A helical minibinder against a DUF2283 domain-containing protein

The surface that the binder covered was a patchwork of short helical segments, loops and strands, with basic side chains lying among aromatic and aliphatic ones. It belonged to a DUF2283 domain-containing protein from Methanobacteriales. All structures and binding outcomes described here were computed predictions, and none came from a laboratory measurement.

The target sequence was: MILQFDEMENILIVTVIPIALRGGYVTMPVKADFEVDYKYDSKVDALFVHVKKDYEYDTSIELDNDIILDFDKKGVPVALELLNASRILKSPKYSLNVIRNIKMSIEVDEKSINLHLQMGVIIHNKNQTQSMDTFTSNDMGIPSIETELASA

The starting binder, 68 residues long, was: MNLEKEIEVGWYFEEYFEENGLSNITFELVDKFLDYVEKRAEEDGLGDDADEEEVKKYIKEFLKEQQQ

Predicted structure:
Amino acid sequence: MILQFDEMENILIVTVIPIALRGGYVTMPVKADFEVDYKYDSKVDALFVHVKKDYEYDTSIELDNDIILDFDKKGVPVALELLNASRILKSPKYSLNVIRNIKMSIEVDEKSINLHLQMGVIIHNKNQTQSMDTFTSNDMGIPSIETELASA
Amino acid sequence: MNLEKEIEVGWYFEEYFEENGLSNITFELVDKFLDYVEKRAEEDGLGDDADEEEVKKYIKEFLKEQQQ
């Protein structure tokens, strides 16, 4: 059993789990968990979510119209850019000025890049959890990784 | 009002501010407006069925009252 901790690169690699696979053997996925900050600009209706650590931006992939995922040079997702955010998140702009929390799950495999986002907001004095799911093909061949991003 | 309607009404309110060059939209103001719409739509017999034109009417009424 080998345990590896999140070090200066904020990447956690876990090789603990015994694996059974139809057809032979299993490759353990790379997993990464990071804390994020976010900023919403109501004048242009844009939400930017980014990891708190310093990172070296490498490339962006458009998952769907107005949904852009940024990767660092190691293929790790580090930021999400939402344009037209109030419509995509089905939340009025005033609620996006005071987002309570954001959770994002990003799964990159050989075929696809998948994003699941959950966001806590207040609408008419009630706590609401809004969510969004999207995906695109992994045409650029970004290495497989599972990333969990969350605000404090 | 149900959540879907409250979101929609919130968008109409924000759209009105943008179209009229108004910039003083706050959490408290929208919350008061949503209370106002709920009351007015019930008085008019509409409940959750007030359409965009009826909500725009309520916006104008509400904003006049806020100038008091």

On the target, one stretch of the site ran from about Arg87 to Val98 and included Lys90, Pro92, Lys93 and Tyr94. Another ran from Ile122 to Gln130, with His124 and Asn125 in a loop between strands. The binder laid its first two helices across both. Each step made one replacement in the running best, initially the starting binder, and was judged against it.

Tryptophan in place of Glu14, in the binder's first helix, yielded a much looser predicted binder. The glutamate had rested against the target's Pro92 and Lys93 and made hydrogen bonds to the backbone of Lys93 and Tyr94. With tryptophan, the binder could not be placed reliably on the target, so there were no new contacts to read. A bulky indole cannot accept hydrogen bonds as a carboxylate does, which suggested that an anchor had been lost. Glu14 stayed.

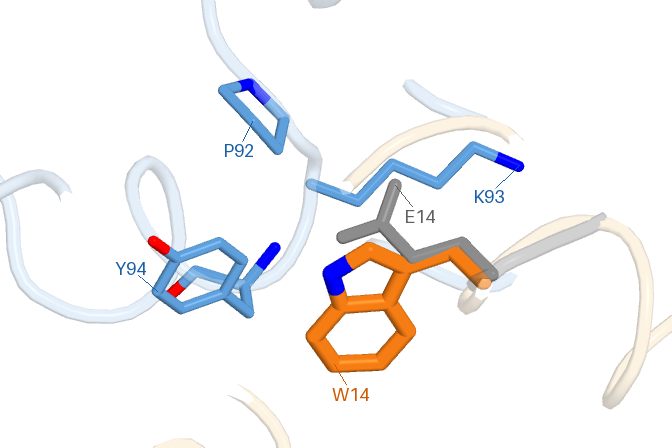
Tryptophan in place of Glu14, laid onto the earlier design's pose near the target's Pro92, Lys93 and Tyr94, with the old side chain gray, the new one orange and target residues blue. Each close-up shows one of several predicted models, with close polar atoms joined by dashes; the text follows the consensus of the predictions, so the two can differ.

The bottom line on aspartate in place of Glu6, also in the first helix, was improved predicted binding. Both side chains touched the target's His124 and hydrogen-bonded to it, so the contacts did not explain the gain. Aspartate is shorter by one methylene, and it may have held the same partner with less flexibility to give up. This design became the running best.

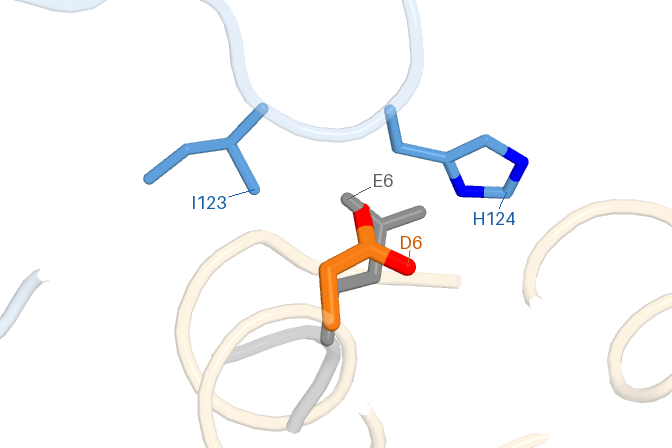
Aspartate in place of Glu6, with the target's Ile123 and His124.

Predicted binding with leucine in place of Glu38, in the second helix, worsened sharply. In the running best, this glutamate lay against the target's His124, whereas leucine kept no lasting contact with the target. The histidine appeared to prefer a long, acidic neighbor here to a shorter hydrocarbon, although one lost contact was a thin explanation for so large a drop. Glu38 was retained.

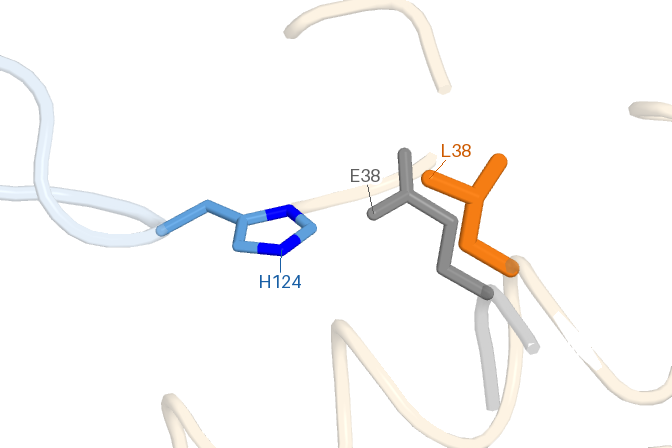
Leucine in place of Glu38, with the target's His124.

The complex formed by the target and the binder bearing tyrosine in place of Asp35, in the second helix, was predicted to be about as tight as with the running best. The aspartate's hydrogen bond to the target's His124 gave way to a ring lying against His124 and Asn125, and the binder's Asp6 picked up contact with the target's Ile123. Added surface contact plausibly paid for the missing bond. With no clear gain, the replacement was not kept.

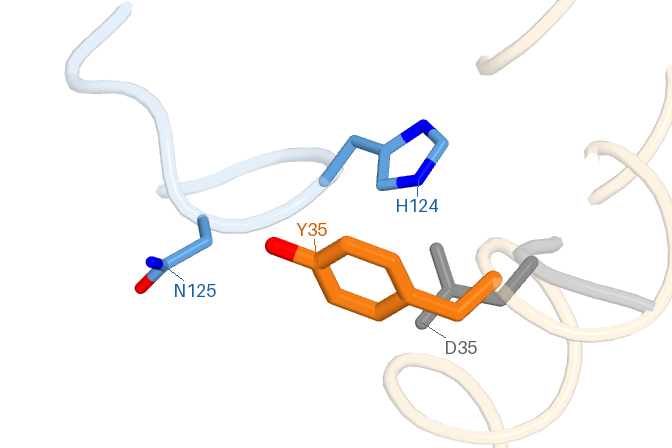
Tyrosine in place of Asp35, with the target's His124 and Asn125.

Arginine in place of the binder's Glu14 gave a far looser predicted binder. No dependable arrangement of the complex emerged to succeed the glutamate's hold on the backbone of the target's Lys93 and Tyr94. Backbone NH groups need an acceptor, and arginine offers donors. It would also have brought a positive charge close to Lys93. The running best was unchanged.

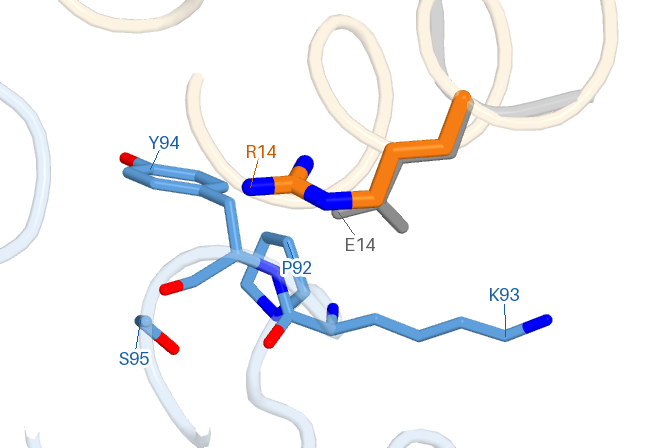
Arginine in place of Glu14, laid onto the earlier design's pose near the target's Pro92, Lys93, Tyr94 and Ser95.

For tyrosine in place of the binder's Glu14, the bottom line was much poorer predicted binding. Where glutamate had fitted against the target's Pro92 and Lys93, tyrosine left the binder's position uncertain. Its hydroxyl can accept a hydrogen bond, but it is uncharged and sits at the far end of a rigid ring, probably ill placed for the backbone that glutamate reached. It was set aside.

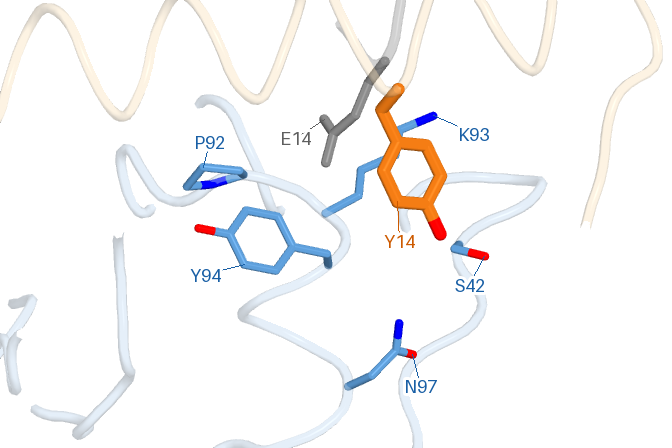
Tyrosine in place of Glu14, with target residues including Pro92, Lys93, Tyr94 and Asn97.

Binding with methionine in place of the binder's Glu14 fell steeply in the prediction, which again offered no trustworthy complex. Methionine is flexible, unbranched and fairly close to glutamate in size, so bulk alone was unlikely to explain the losses at this position. The missing carboxylate, with its bonds to the backbone of the target's Lys93 and Tyr94, was the more likely cause. Glu14 remained.

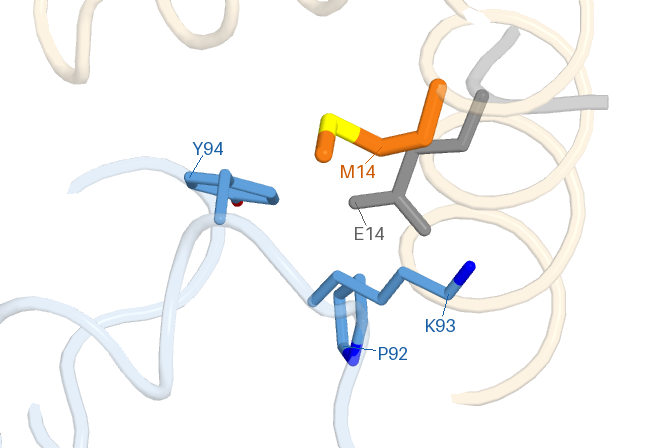
Methionine in place of Glu14, with the target's Pro92, Lys93 and Tyr94.

The complex with glutamine in place of the binder's Glu14 was expected to be far looser than with the running best. Glutamine still touched the target's Lys93 and bonded to the backbone of Tyr94, but lost the Lys93 backbone bond and the Pro92 contact. The binder's Ile7 and Trp11 both came away from the target's Lys90, and Trp11 met Ser91. Because glutamine has nearly the shape of glutamate, this step pointed to the charge and paired acceptor oxygens as the features that mattered. The replacement was dropped.

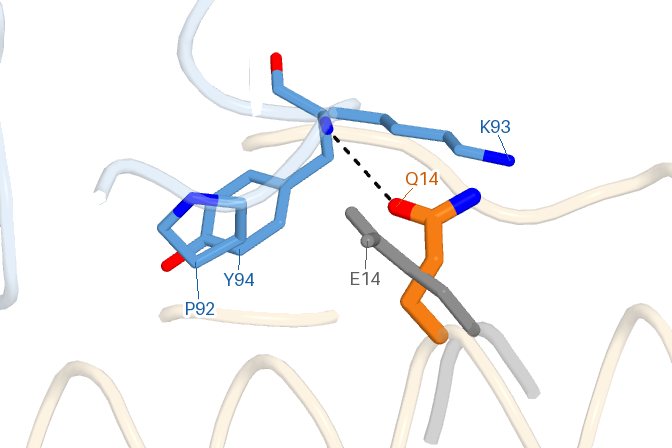
Glutamine in place of Glu14, with the target's Pro92, Lys93 and Tyr94.

Glutamate in place of Ile7, in the first helix, produced a much weaker predicted binder. Isoleucine had nestled against the target's Lys90, Pro92 and Ile123, bridging both stretches of the site, and without it no reliable binding position was found. A nearby lysine might seem to invite an acid, but proline, isoleucine and the stem of lysine present mainly hydrocarbon. Burying a charge among them was probably costly. Ile7 stayed.

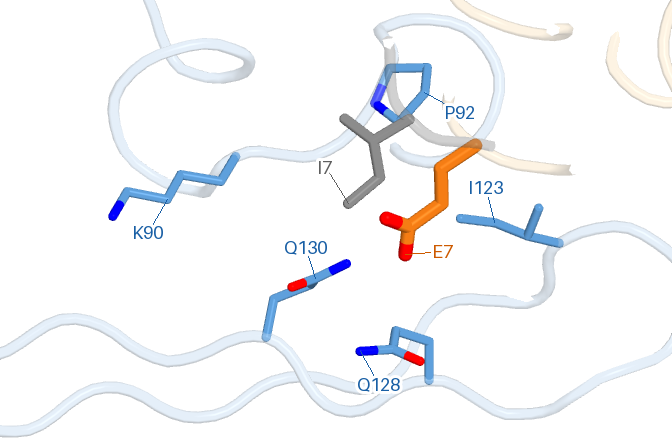
Glutamate in place of Ile7, with target residues including Lys90, Pro92 and Ile123.

The verdict on isoleucine in place of Leu34, in the second helix, was that predicted binding was essentially unaffected. Leucine had touched the target's His124, while isoleucine touched Tyr94 as well, and the binder's Asp31 gained a hydrogen bond to the backbone of the target's Asn125. The position seemed to accept either isomer, and the added contacts brought no clear benefit. Leu34 was kept.

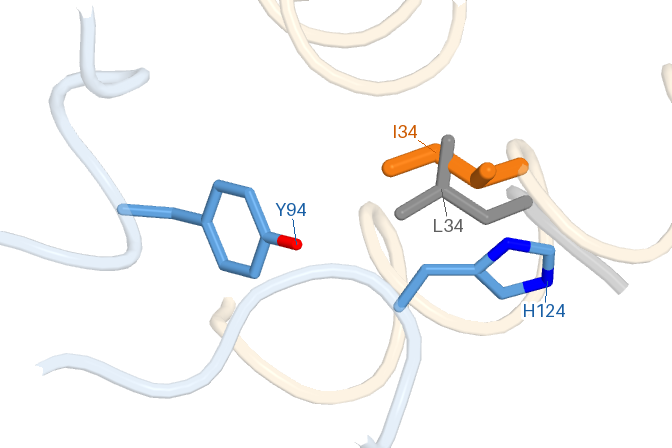
Isoleucine in place of Leu34, with the target's Tyr94 and His124.

Predicted binding with glutamate in place of Gln66 held about steady. This position lay in the binder's third helix, and neither residue made a persistent contact with the target. An extra negative charge away from the interface apparently mattered little, and it was not carried forward.

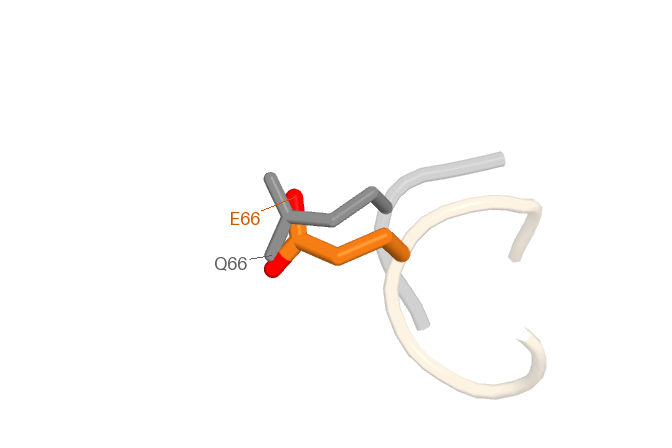
Glutamate in place of Gln66, with no target residue close enough to be drawn.

The complex with glutamate in place of Gly10, in the first helix, was modelled as looser than with the running best. Glycine had only grazed the target's Pro92, and glutamate made fuller contact with it. However, the binder's Trp11 left Pro92 for Ser91, bonding to its backbone. The binder's Phe27 lost the target's Ile122, and Val30 lost Tyr94, which the binder's Ile25 now touched. Filling the space beside the proline seemed to have disturbed a better fit around it, so Gly10 remained.

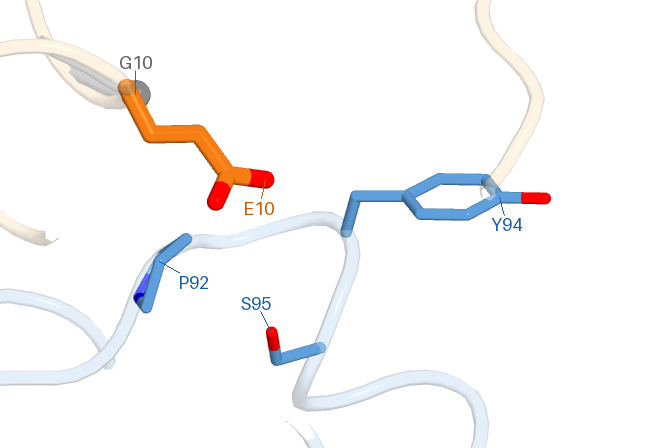
Glutamate in place of Gly10, with the target's Pro92, Tyr94 and Ser95.

Glutamate in place of Asp31, in the second helix, yielded a tighter predicted binder. In the running best, aspartate only brushed the target's Tyr94, His124 and Asn125. Glutamate lay against Tyr94 and His124, and hydrogen-bonded to Tyr94 and to the backbone of His124 and Asn125. The binder's Asp35 also gained a bond to Asn125, while Ile7 lost touch with the target's Ile123. The extra methylene evidently brought the carboxylate within reach of donors on both stretches of the site. This design, carrying Asp6 and Glu31, became the running best.

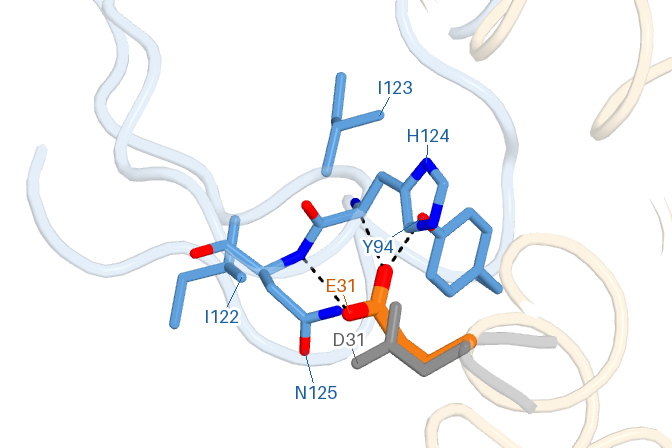
Glutamate in place of Asp31, with target residues including Tyr94, His124 and Asn125.

The upshot of asparagine in place of Leu3, near the start of the first helix, was poorer predicted binding. Leucine had covered the target's Ile123 and Gln128. Asparagine kept Gln128 but traded Ile123 for a hydrogen bond to Lys126, a target residue that also engaged the binder's Met1 backbone and formed a salt bridge with Asp6. The binder's Ile7 shifted from the target's Lys90 to Ile123, and Asp35 lost its bond to Asn125. The new polar links, probably exposed to water, seemed a poor exchange for leucine's hydrophobic contact. Leu3 stayed.

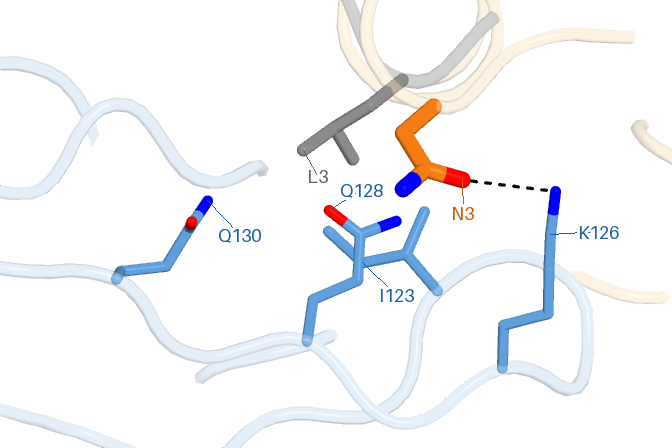
Asparagine in place of Leu3, with the target's Ile123, Lys126, Gln128 and Gln130.

Binding with arginine in place of the binder's Leu3 weakened in the prediction. Arginine touched the target's Gln128 and hydrogen-bonded to Gln128 and Gln130, but it too abandoned Ile123. The binder's Ile7 again moved from the target's Lys90 to Ile123, and Trp11 gained contact with Ser91. A short and a long polar residue had now both added hydrogen bonds and lost ground, suggesting that nonpolar cover for Ile123 was worth more here. Arginine was not adopted.

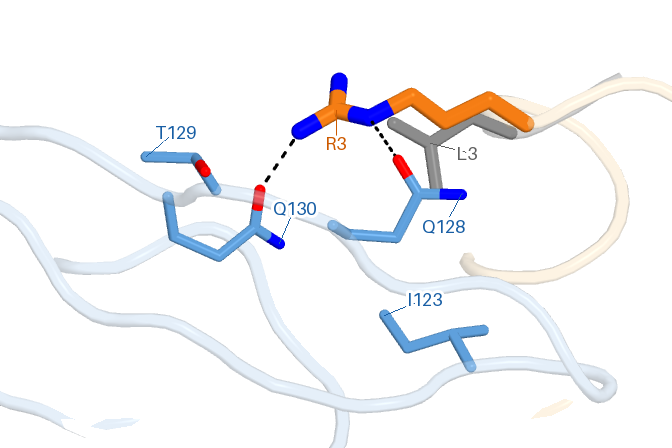
Arginine in place of Leu3, with the target's Ile123, Gln128, Thr129 and Gln130.

The complex with tyrosine in place of the binder's Asp6 was computed to be looser than with the running best. Tyrosine preserved both the contact and the hydrogen bond with the target's His124, and the binder's Ile7 regained Ile123. On the second helix, though, Glu38 lost His124 and Asp35 lost its bond to Asn125. The large ring may have unsettled the other residues around this target loop, consistent with the smallest of the three side chains tried here faring best. Asp6 was retained.

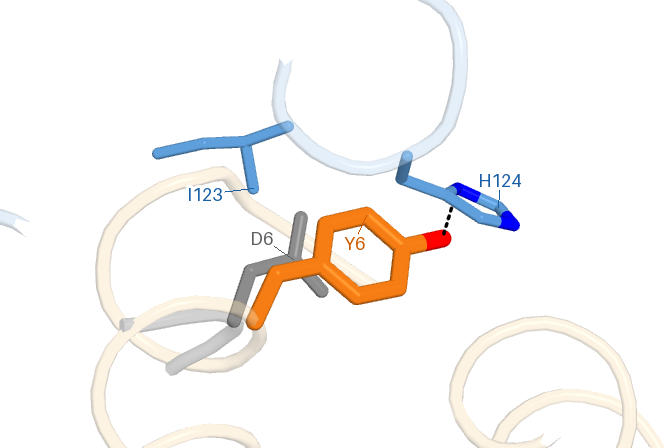
Tyrosine in place of Asp6, with the target's Ile123 and His124.

Tryptophan in place of Phe27, in the second helix, made for a looser predicted binder. Both rings sat against the target's Tyr94, Val98 and Ile122, so the contacts left the loss unexplained. The larger indole may simply have fitted this hydrophobic patch less well. Phe27 stayed.

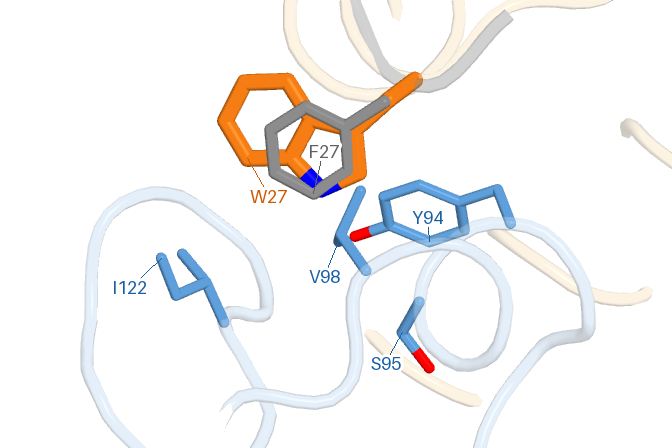
Tryptophan in place of Phe27, with the target's Tyr94, Ser95, Val98 and Ile122.

The bottom line on glycine in place of the binder's Glu31 was weaker predicted binding. Glycine made no steady contact, forfeiting the glutamate's hold on the target's Tyr94, His124 and Asn125. The binder's Asp35 also lost its bond to Asn125, and Ile7 returned to the target's Ile123. Like the earlier aspartate, glycine apparently lacked the necessary reach, and it also tends to destabilize helices. Glu31 was kept.

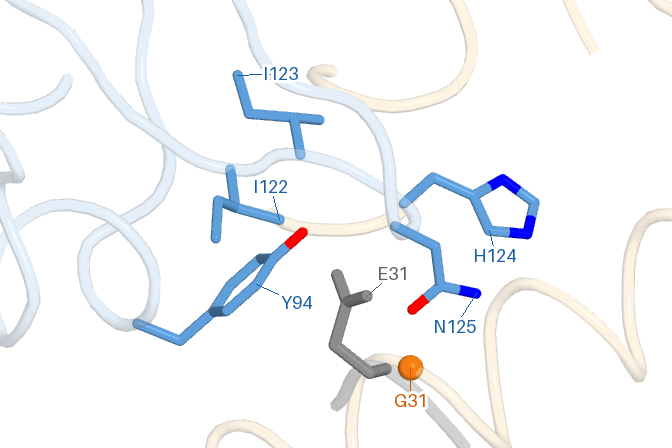
Glycine in place of Glu31, with target residues including Tyr94, His124 and Asn125.

The best design overall thus carried aspartate in place of Glu6 and glutamate in place of Asp31. It was predicted to bind far better than the starting binder, and its interface was modelled with confidence.

Its sequence was: MNLEKDIEVGWYFEEYFEENGLSNITFELVEKFLDYVEKRAEEDGLGDDADEEEVKKYIKEFLKEQQQ

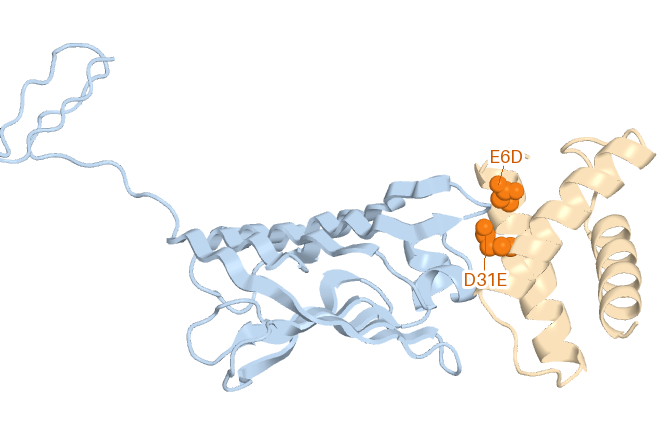
The whole final complex, with the target pale blue, the binder pale orange and the side chains that differ from the start as orange spheres.

Taken together, the predictions favored a binder that presented acids of the proper length to the target's backbone and to His124. Position 14 needed glutamate against the backbone of the target's Lys93 and Tyr94, and even glutamine was no substitute. Position 31 did best with glutamate, long enough to join the target's Tyr94 to the backbone of His124 and Asn125. Around His124, the preference was for a short aspartate at binder position 6 and glutamate at 38, while 35 accepted aspartate or tyrosine and 34 leucine or isoleucine.

Alongside these acids, the predictions favored well-fitted hydrophobic side chains: Leu3 against the target's Ile123, Ile7 against Lys90 and Pro92, and Phe27 against Tyr94, Val98 and Ile122. The binder's Trp11, Val30 and Glu18, the last in a salt bridge with the target's Lys93, completed the interface but were never varied. The changes to avoid were polar or charged residues at binder positions 3 and 7, larger side chains at 6, 10 and 27, and removal of the carboxylate at 14, 31 or 38.